# Shaping a nanobody against a HicB-like antitoxin

The target is a HicB-like antitoxin domain-containing protein from Secundilactobacillus oryzae. Its binding site combines a loop, neighbouring strands and a helix face.

Target sequence: MNTDLVSYPALFTPIANEHFLVSFPDIPGAFATANNLQDAFSVAVNTLGTLATKEKELPAPSALSCPQIELDGSMTVLITADVSNIKSPPNKKGF

Starting nanobody: QVQLQESGGGLVQAGGSLRLSCAASGGKPPLNYMAWFRQAPGKAREFAAGINVAFGIADYEDSVKGRFTISRDNAKNTMYLQMNSLKPEDTAVYYCAAGLVYIESLYRRDDGYDYWGKGTQVTVSS

Co-folded model of the target and the binder:
């Protein structure tokens, strides 16, 4: 069975106590928090998977060719989530 | 896996107060949003109060605003609902709910939440 993947830029915004707010600029009105940077990546994958499950349709993702880090410690990174378990019947893939 | 356990329900006369508790246990993922829903007999389960764990921001359904106060003790991973000036129409089973992801369009809807308690009965007599 082929894997259905979605990829979106994620924004990790530093907040108090070395926590991070995890959000997706292309999918406004949603966020989660992570206790540290290492957890932020897995939180982001889970968040994107949750959004793909709970939203009927996601907006088109923006391109991100490389990670970006701002002076305030905010980071923009590309996050890919496997959404194969959301589909009911098998689908053709474009390959 | 996260488990939620409600307590503090019971029978109270109109005008009285109750304090509900919801203890969260198990699982490692941080809970980002917690809420109380209530279901009166023969009615759909509806949002009553919610709290954003990251920012401590509370939101209330209009019929309980000013009477109910939601709060959280981060050290105990426990959410509270202080219910004052109770009315007979507040009679319901109260459910604790929690989510890993805050979603603005869904936070007042039960399909916006990942984990649910079994519920605690609140009965307000006239």
């Amino acid at each position: 069975m082929n894997t259905d993947l979605v990829s979106y830029p994620a924004l990790f915004t530093p907040i108090a106590n070395e926590h991070f707010l995890v959000s997706f600029p292309d999918i406004p009105g949603a966020f989660a928090t992570a206790n540290n940077l290492q957890d932020a990546f897995s939180v982001a994958v889970n968040t994107l998977g949750t959004l793909a499950t709970k939203e009927k349709e996601l907006p088109a993702p923006s391109a991100l060719s490389c990670p970006q880090i701002e002076l305030d410690g905010s980071m923009t990174v590309l996050i890919t989530a496997d959404v194969s378990n959301i589909k009911s019947p098998p689908n053709k893939k474009g390959f | 896996q996260v488990q939620l356990q409600e307590s503090g329900g019971g029978l109270v006369q109109a005008g009285g107060s109750l304090r509900l508790s919801c203890a969260a246990s198990g699982g490692k993922p941080p809970l980002n949003y917690m809420a109380w829903f209530r279901q009166a007999p023969g009615k759909a389960r509806e949002f009553a109060a919610g709290i954003n764990v990251a920012f401590g921001i509370a939101d209330y359904e209009d019929s309980v605003k000013g009477r109910f106060t939601i709060s959280r003790d981060n050290a105990k991973n426990t959410m509270y609902l202080q219910m004052n000036s109770l009315k007979p129409e507040d009679t319901a089973v109260y459910y604790c709910a929690a989510g890993l992801v805050y979603i603005e369009s869904l936070y007042r809807r039960d399909d916006g939440y990942d984990y649910w308690g079994k519920g605690t009965q609140v009965t307000v007599s006239s």

All structures and binding outcomes here are computed, not measured. Numbering is sequential along each chain rather than following an antibody scheme.

Initially, the nanobody's CDR1 meets target A32 and T33, CDR2 meets target L21 and F31, and CDR3 spans target G29, F31, T47, T50, L51 and K54. Each trial mutates the template, meaning the best design so far. Residues belong to the binder unless labelled as the target's.

## 1. F55W and G112L

F55 in CDR2 rests against target L21 and F31, while G112 in CDR3 grazes target K54. With F55W and G112L, the binder is predicted to hold the target far less firmly. No reliable complex emerges. Both mutations add bulk, and replacing glycine also restricts the backbone, so either could be responsible.

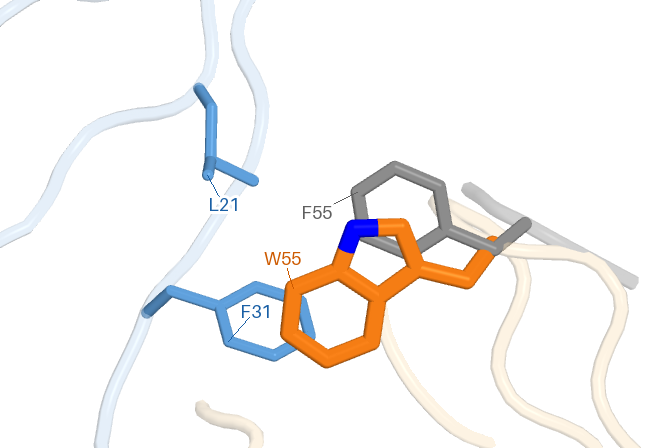
F55W near target L21 and F31, with the variant overlaid on the earlier pose (old side chain gray, new orange, target blue). Here and below, any dashes link polar atoms that lie close in one sampled model; some don't hold up in repeat predictions, and the text doesn't count them.

## 2. L106F and G112Y

In CDR3, L106 lies against target K54, which G112 only brushes. The L106F/G112Y variant is a much weaker predicted binder than the template. Its placement is uncertain. Both glycine replacements have fared badly, hinting that position 112 needs smallness or flexibility, though neither is tested alone.

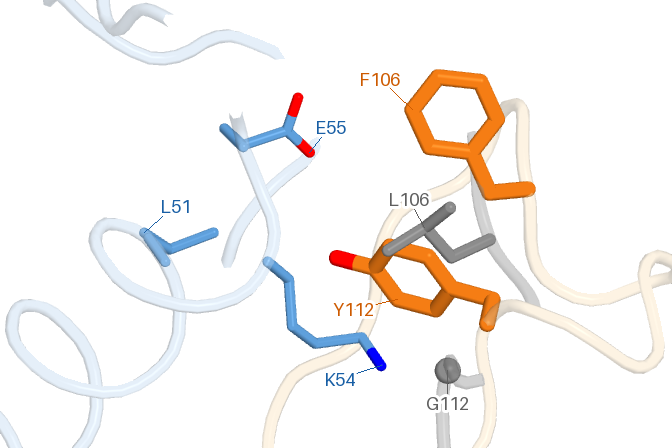
L106F and G112Y with target L51, K54 and E55.

## 3. Y102P and S105N

Y102 in CDR3 packs against target F31, and their backbones share a hydrogen bond. S105 skims target E55. For Y102P with S105N, the prediction is far worse binding. The model finds no convincing arrangement. Proline lacks a backbone NH and constrains the chain, so it plausibly disrupts the pairing with target F31.

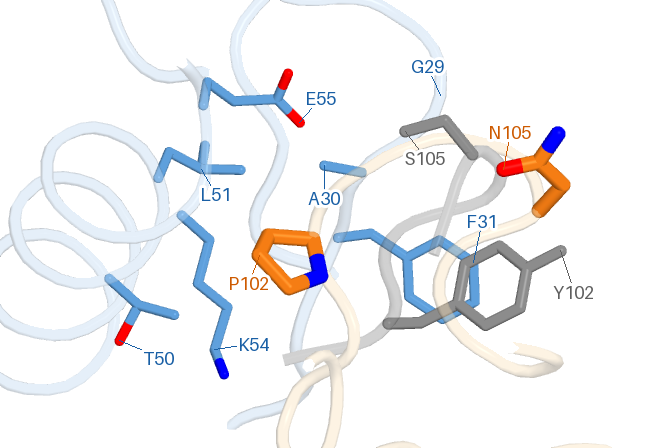
Y102P and S105N overlaid on the earlier pose, with target residues including G29, F31, K54 and E55.

## 4. N52I and Y102M

N52 in CDR2 and Y102 both lean on target F31. With N52I and Y102M, the binder is predicted to hold the target about as firmly. Both new side chains contact target F31, and M102 keeps the backbone hydrogen bond. A flexible, nonpolar side chain can apparently stand in for the ring here.

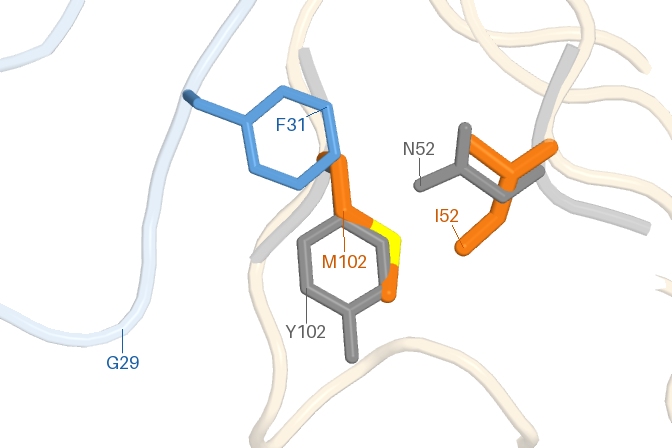
Y102M and N52I with target G29 and F31.

## 5. F55Y and Y102R

F55 contacts target L21 and F31, and Y102 also meets the latter. The F55Y/Y102R variant is a far weaker binder in the model. It has no dependable pose. Placing a hydroxyl and a positive charge by this nonpolar patch may be costly, but their effects cannot be separated.

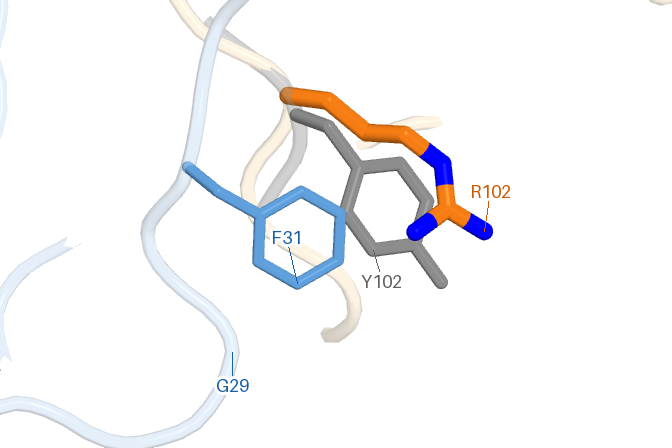
Y102R with target G29 and F31.

## 6. D111H and D114S

In CDR3, the backbone of D111 hydrogen-bonds to target K54, and D114 forms a salt bridge with that lysine. For D111H with D114S, predicted binding is about the same. H111 keeps its bond and adds one to the lysine's backbone, while S114 scarcely reaches it. The salt bridge seems dispensable, unless the new bond compensates.

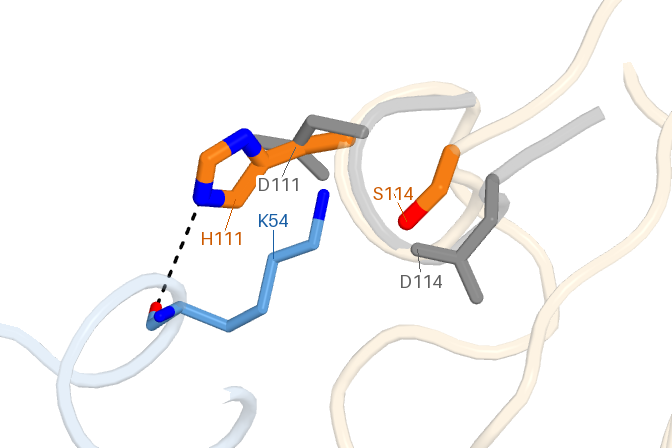
D111H and D114S with target K54.

## 7. G99A and D111E

G99 in CDR3 has no lasting target contact, and D111 bonds to target K54 through its backbone. With G99A and D111E, the binder is predicted to hold the target more firmly, and this becomes the template.

The mutated positions interact as before, so their contacts do not explain the gain. Elsewhere, N32 trades packing on target T33 for a hydrogen bond to the target F31 backbone, A54 meets target T33, and F55 shifts from target F31 to I15. Alanine may stiffen the base of CDR3.

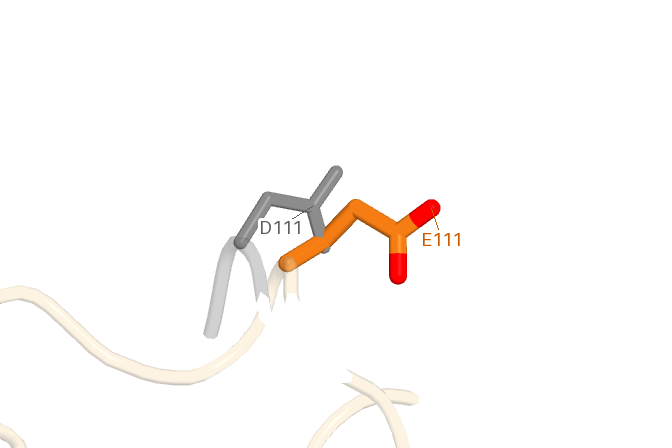
D111E, with no target residue near enough to draw.

## 8. I103K and E111D

I103 in CDR3 nestles against target L51 and K54, and E111 makes the backbone bond to that lysine. The I103K/E111D variant is a much weaker predicted binder than the template. No trustworthy complex forms. Aspartate at 111 supported a pose earlier, so suspicion falls on K103, which puts a positive charge beside a leucine and another lysine.

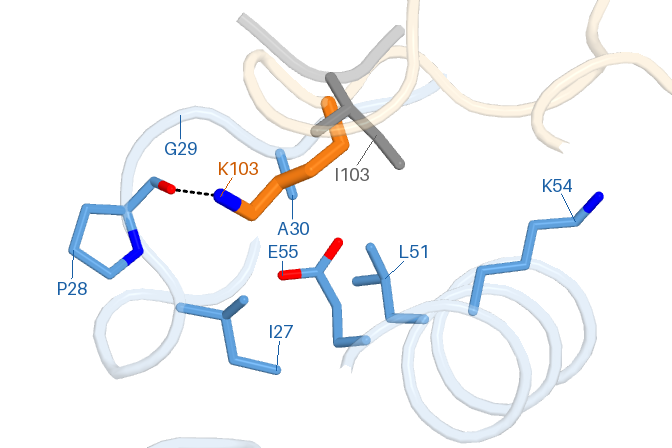
I103K with target residues including G29, A30, L51 and K54.

## 9. N32Y and Y113F

N32 in CDR1 hydrogen-bonds to the backbone of target F31 and touches target A32. Y113 in CDR3 grazes target K54. For N32Y with Y113F, the prediction is worse binding.

Y32 spreads over target L21, F31 and A32 without the hydrogen bond, and F113 makes no steady contact. P30 replaces A54 against target T33. Extra packing may not repay a lost bond at the strand's edge.

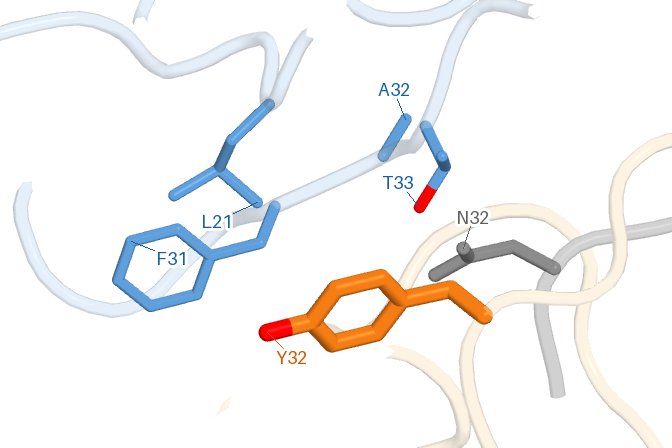
N32Y with target L21, F31, A32 and T33.

## 10. N32S and Y102F

N32 bonds to the backbone of target F31 and touches target A32, while Y102 packs and pairs backbones with target F31. With N32S and Y102F, the binder is predicted to hold the target far more firmly, and both mutations enter the template.

S32 touches target F31 and hydrogen-bonds to both the backbone and side chain of target T33. F102 keeps tyrosine's contacts. P30 settles on target T33, A34 and N35, while the A54 contact and D114 salt bridge disappear. The small serine may let CDR1 sit closer, and phenylalanine may spare a hydroxyl from burial. Neither can be credited alone.

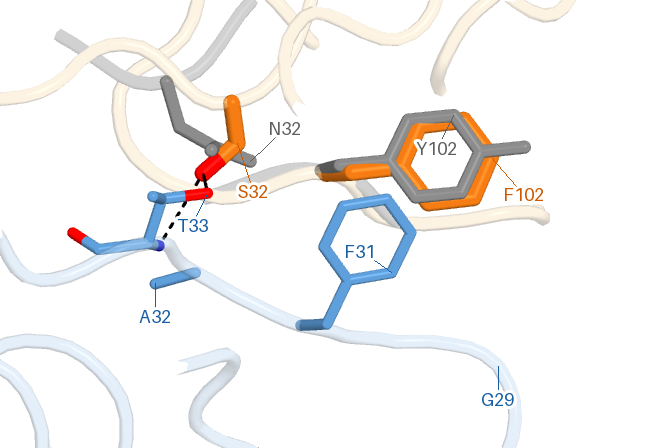
N32S and Y102F with target G29, F31, A32 and T33.

## 11. F55R and L100I

F55 now rests on target I15, and L100 in CDR3 brushes target F31 and A32. The F55R/L100I variant is about level with the template in predicted binding.

R55 only skims target T13, I15 and L21, and I100 remains peripheral. N52 gains packing on target F31, but P30 leaves target A34 and N35, and S32 loses its bond to the target T33 backbone. Position 55 evidently need not be nonpolar, so the earlier setbacks there may reflect ring shape or the accompanying mutations.

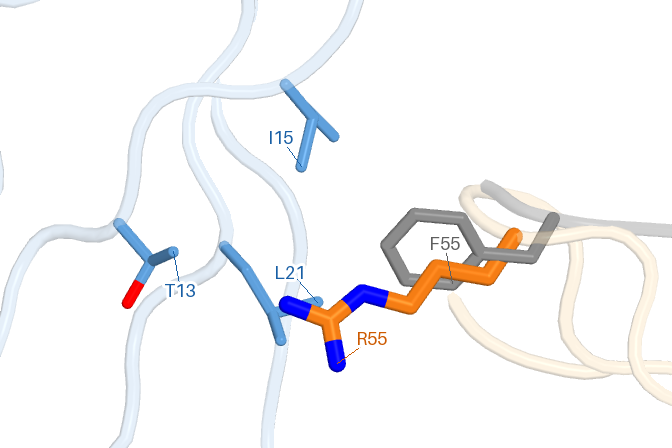
F55R with target T13, I15 and L21.

## 12. L100F and F102L

L100 lightly touches target F31 and A32, while F102 packs and pairs backbones with target F31. For L100F with F102L, predicted binding is far worse.

F100 stays marginal, and L102 loses both interactions, merely grazing target G29, A30, L51 and K54. S32 loses a bond to target T33, although F55 regains target L21. Branched leucine may fit where methionine did less well than that flexible chain, or the larger F100 may displace the loop.

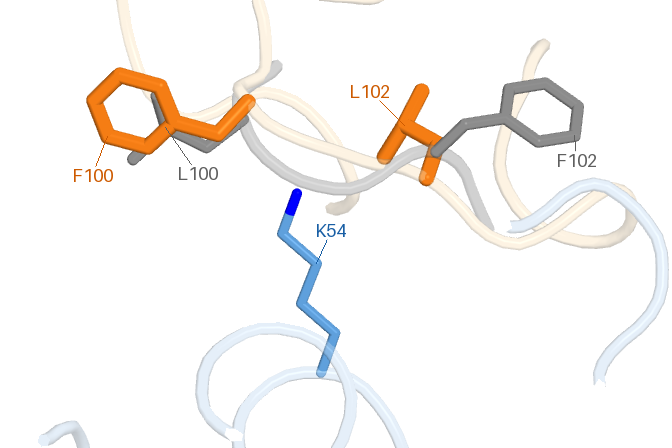
F102L and L100F with target K54, the old binder overlaid on the new pose.

## 13. P29Q and N52I

P29 in CDR1 has no persistent target contact, and N52 only brushes target F31. With P29Q and N52I, the binder is predicted to hold the target more firmly, making this the new template.

Q29 reaches target V43, I52 packs against target F31, and the K28 backbone bonds to target N35. Removing proline may free CDR1 to extend, while isoleucine suits an aromatic neighbour. N52I brought no net gain alongside Y102M, so its share is uncertain.

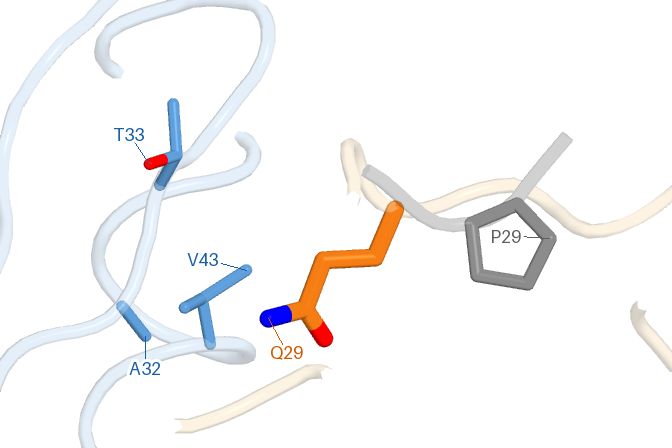
P29Q with target A32, T33 and V43.

## 14. V53I and R109Q

Neither V53 in CDR2 nor R109 in CDR3 steadily contacts the target. The V53I/R109Q variant is essentially no different from the template in predicted binding. The new residues also stay clear of the target, which probably explains the tolerance.

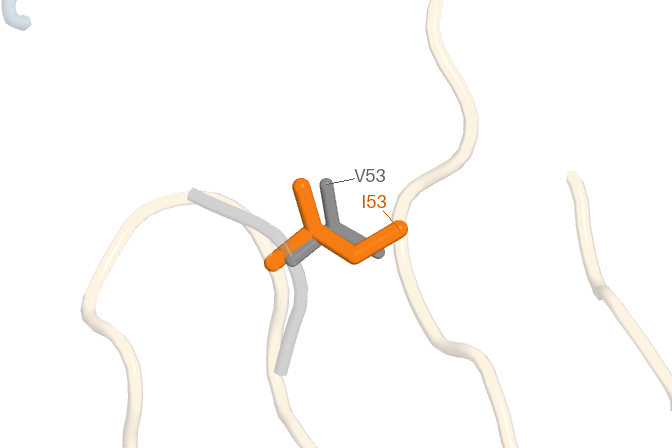
V53I, with no target residue near enough to draw.

## 15. S32L and D114N

S32 touches target F31 and hydrogen-bonds to target T33, while D114 grazes target K54. For S32L with D114N, the prediction is far worse binding.

L32 packs against target F31, A32 and T33, but serine's bonds are gone. K28 loses its bond to target N35 and P30 leaves target T33 and A34, although Q29 gains a bond to target N46. N114 remains marginal. As with tyrosine, bulk at 32 seems a poor substitute for hydrogen bonding.

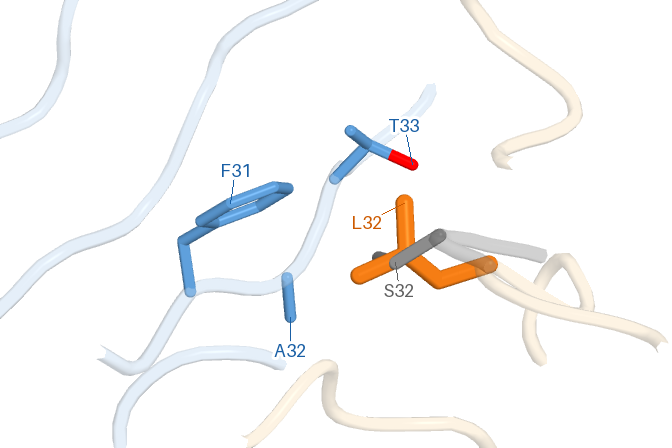
S32L with target F31, A32 and T33.

## 16. V101T and E104R

In CDR3, V101 sits against target T47 and T50, and E104 packs and pairs backbones with target G29. With V101T and E104R, the binder is predicted to hold the target about as firmly, so the template stays. T101 makes only light contacts, while R104 preserves both interactions. The charge reversal is probably tolerated because the bond uses the backbone.

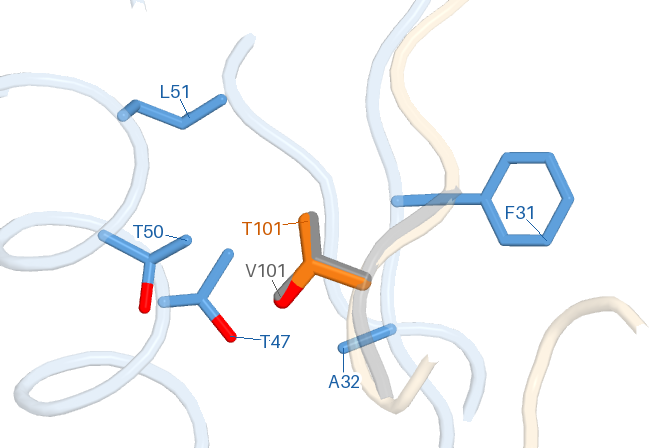
V101T with target F31, A32, T47, T50 and L51.

## What this target wants from a binder

The best design comes from trial 13. It carries P29Q, N32S, N52I, G99A, Y102F and D111E, and is predicted to bind far better than the start, with a confidently modelled interface.

Final sequence: QVQLQESGGGLVQAGGSLRLSCAASGGKQPLSYMAWFRQAPGKAREFAAGIIVAFGIADYEDSVKGRFTISRDNAKNTMYLQMNSLKPEDTAVYYCAAALVFIESLYRRDEGYDYWGKGTQVTVSS

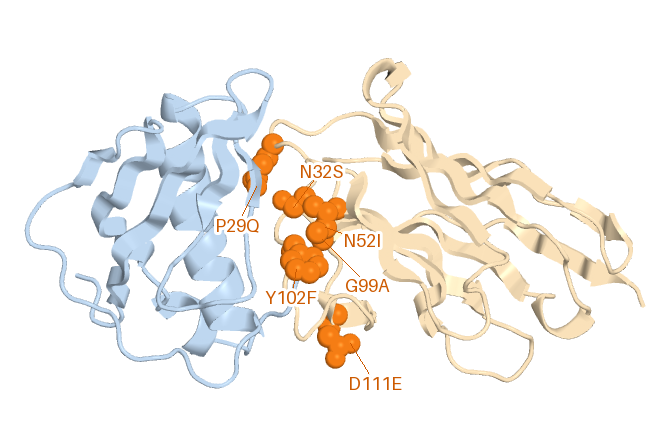
The final complex, with the target pale blue, the binder pale orange and the changed side chains as orange spheres.

The predictions favor a CDR3 whose backbone pairs with target F31 and G29 through positions 102 and 104. Phenylalanine at 102 and isoleucine at 52 supply nonpolar packing around target F31, while I103 and L106 cover target L51 and K54 between them. In CDR1, they favor a small hydrogen-bonding serine at 32 facing target T33, with Q29 and P30 extending the contact to target V43 and N35. A99 and E111 are worth keeping together, though their benefit is unexplained.

Positions 53, 101, 104 and 109 tolerate the changes tried, position 55 accepts arginine, and a salt bridge to target K54 appears optional. Although every mutation was tested in a pair, the predictions argue against bulk at 32 or 112, lysine at 103, and proline, arginine or leucine at 102.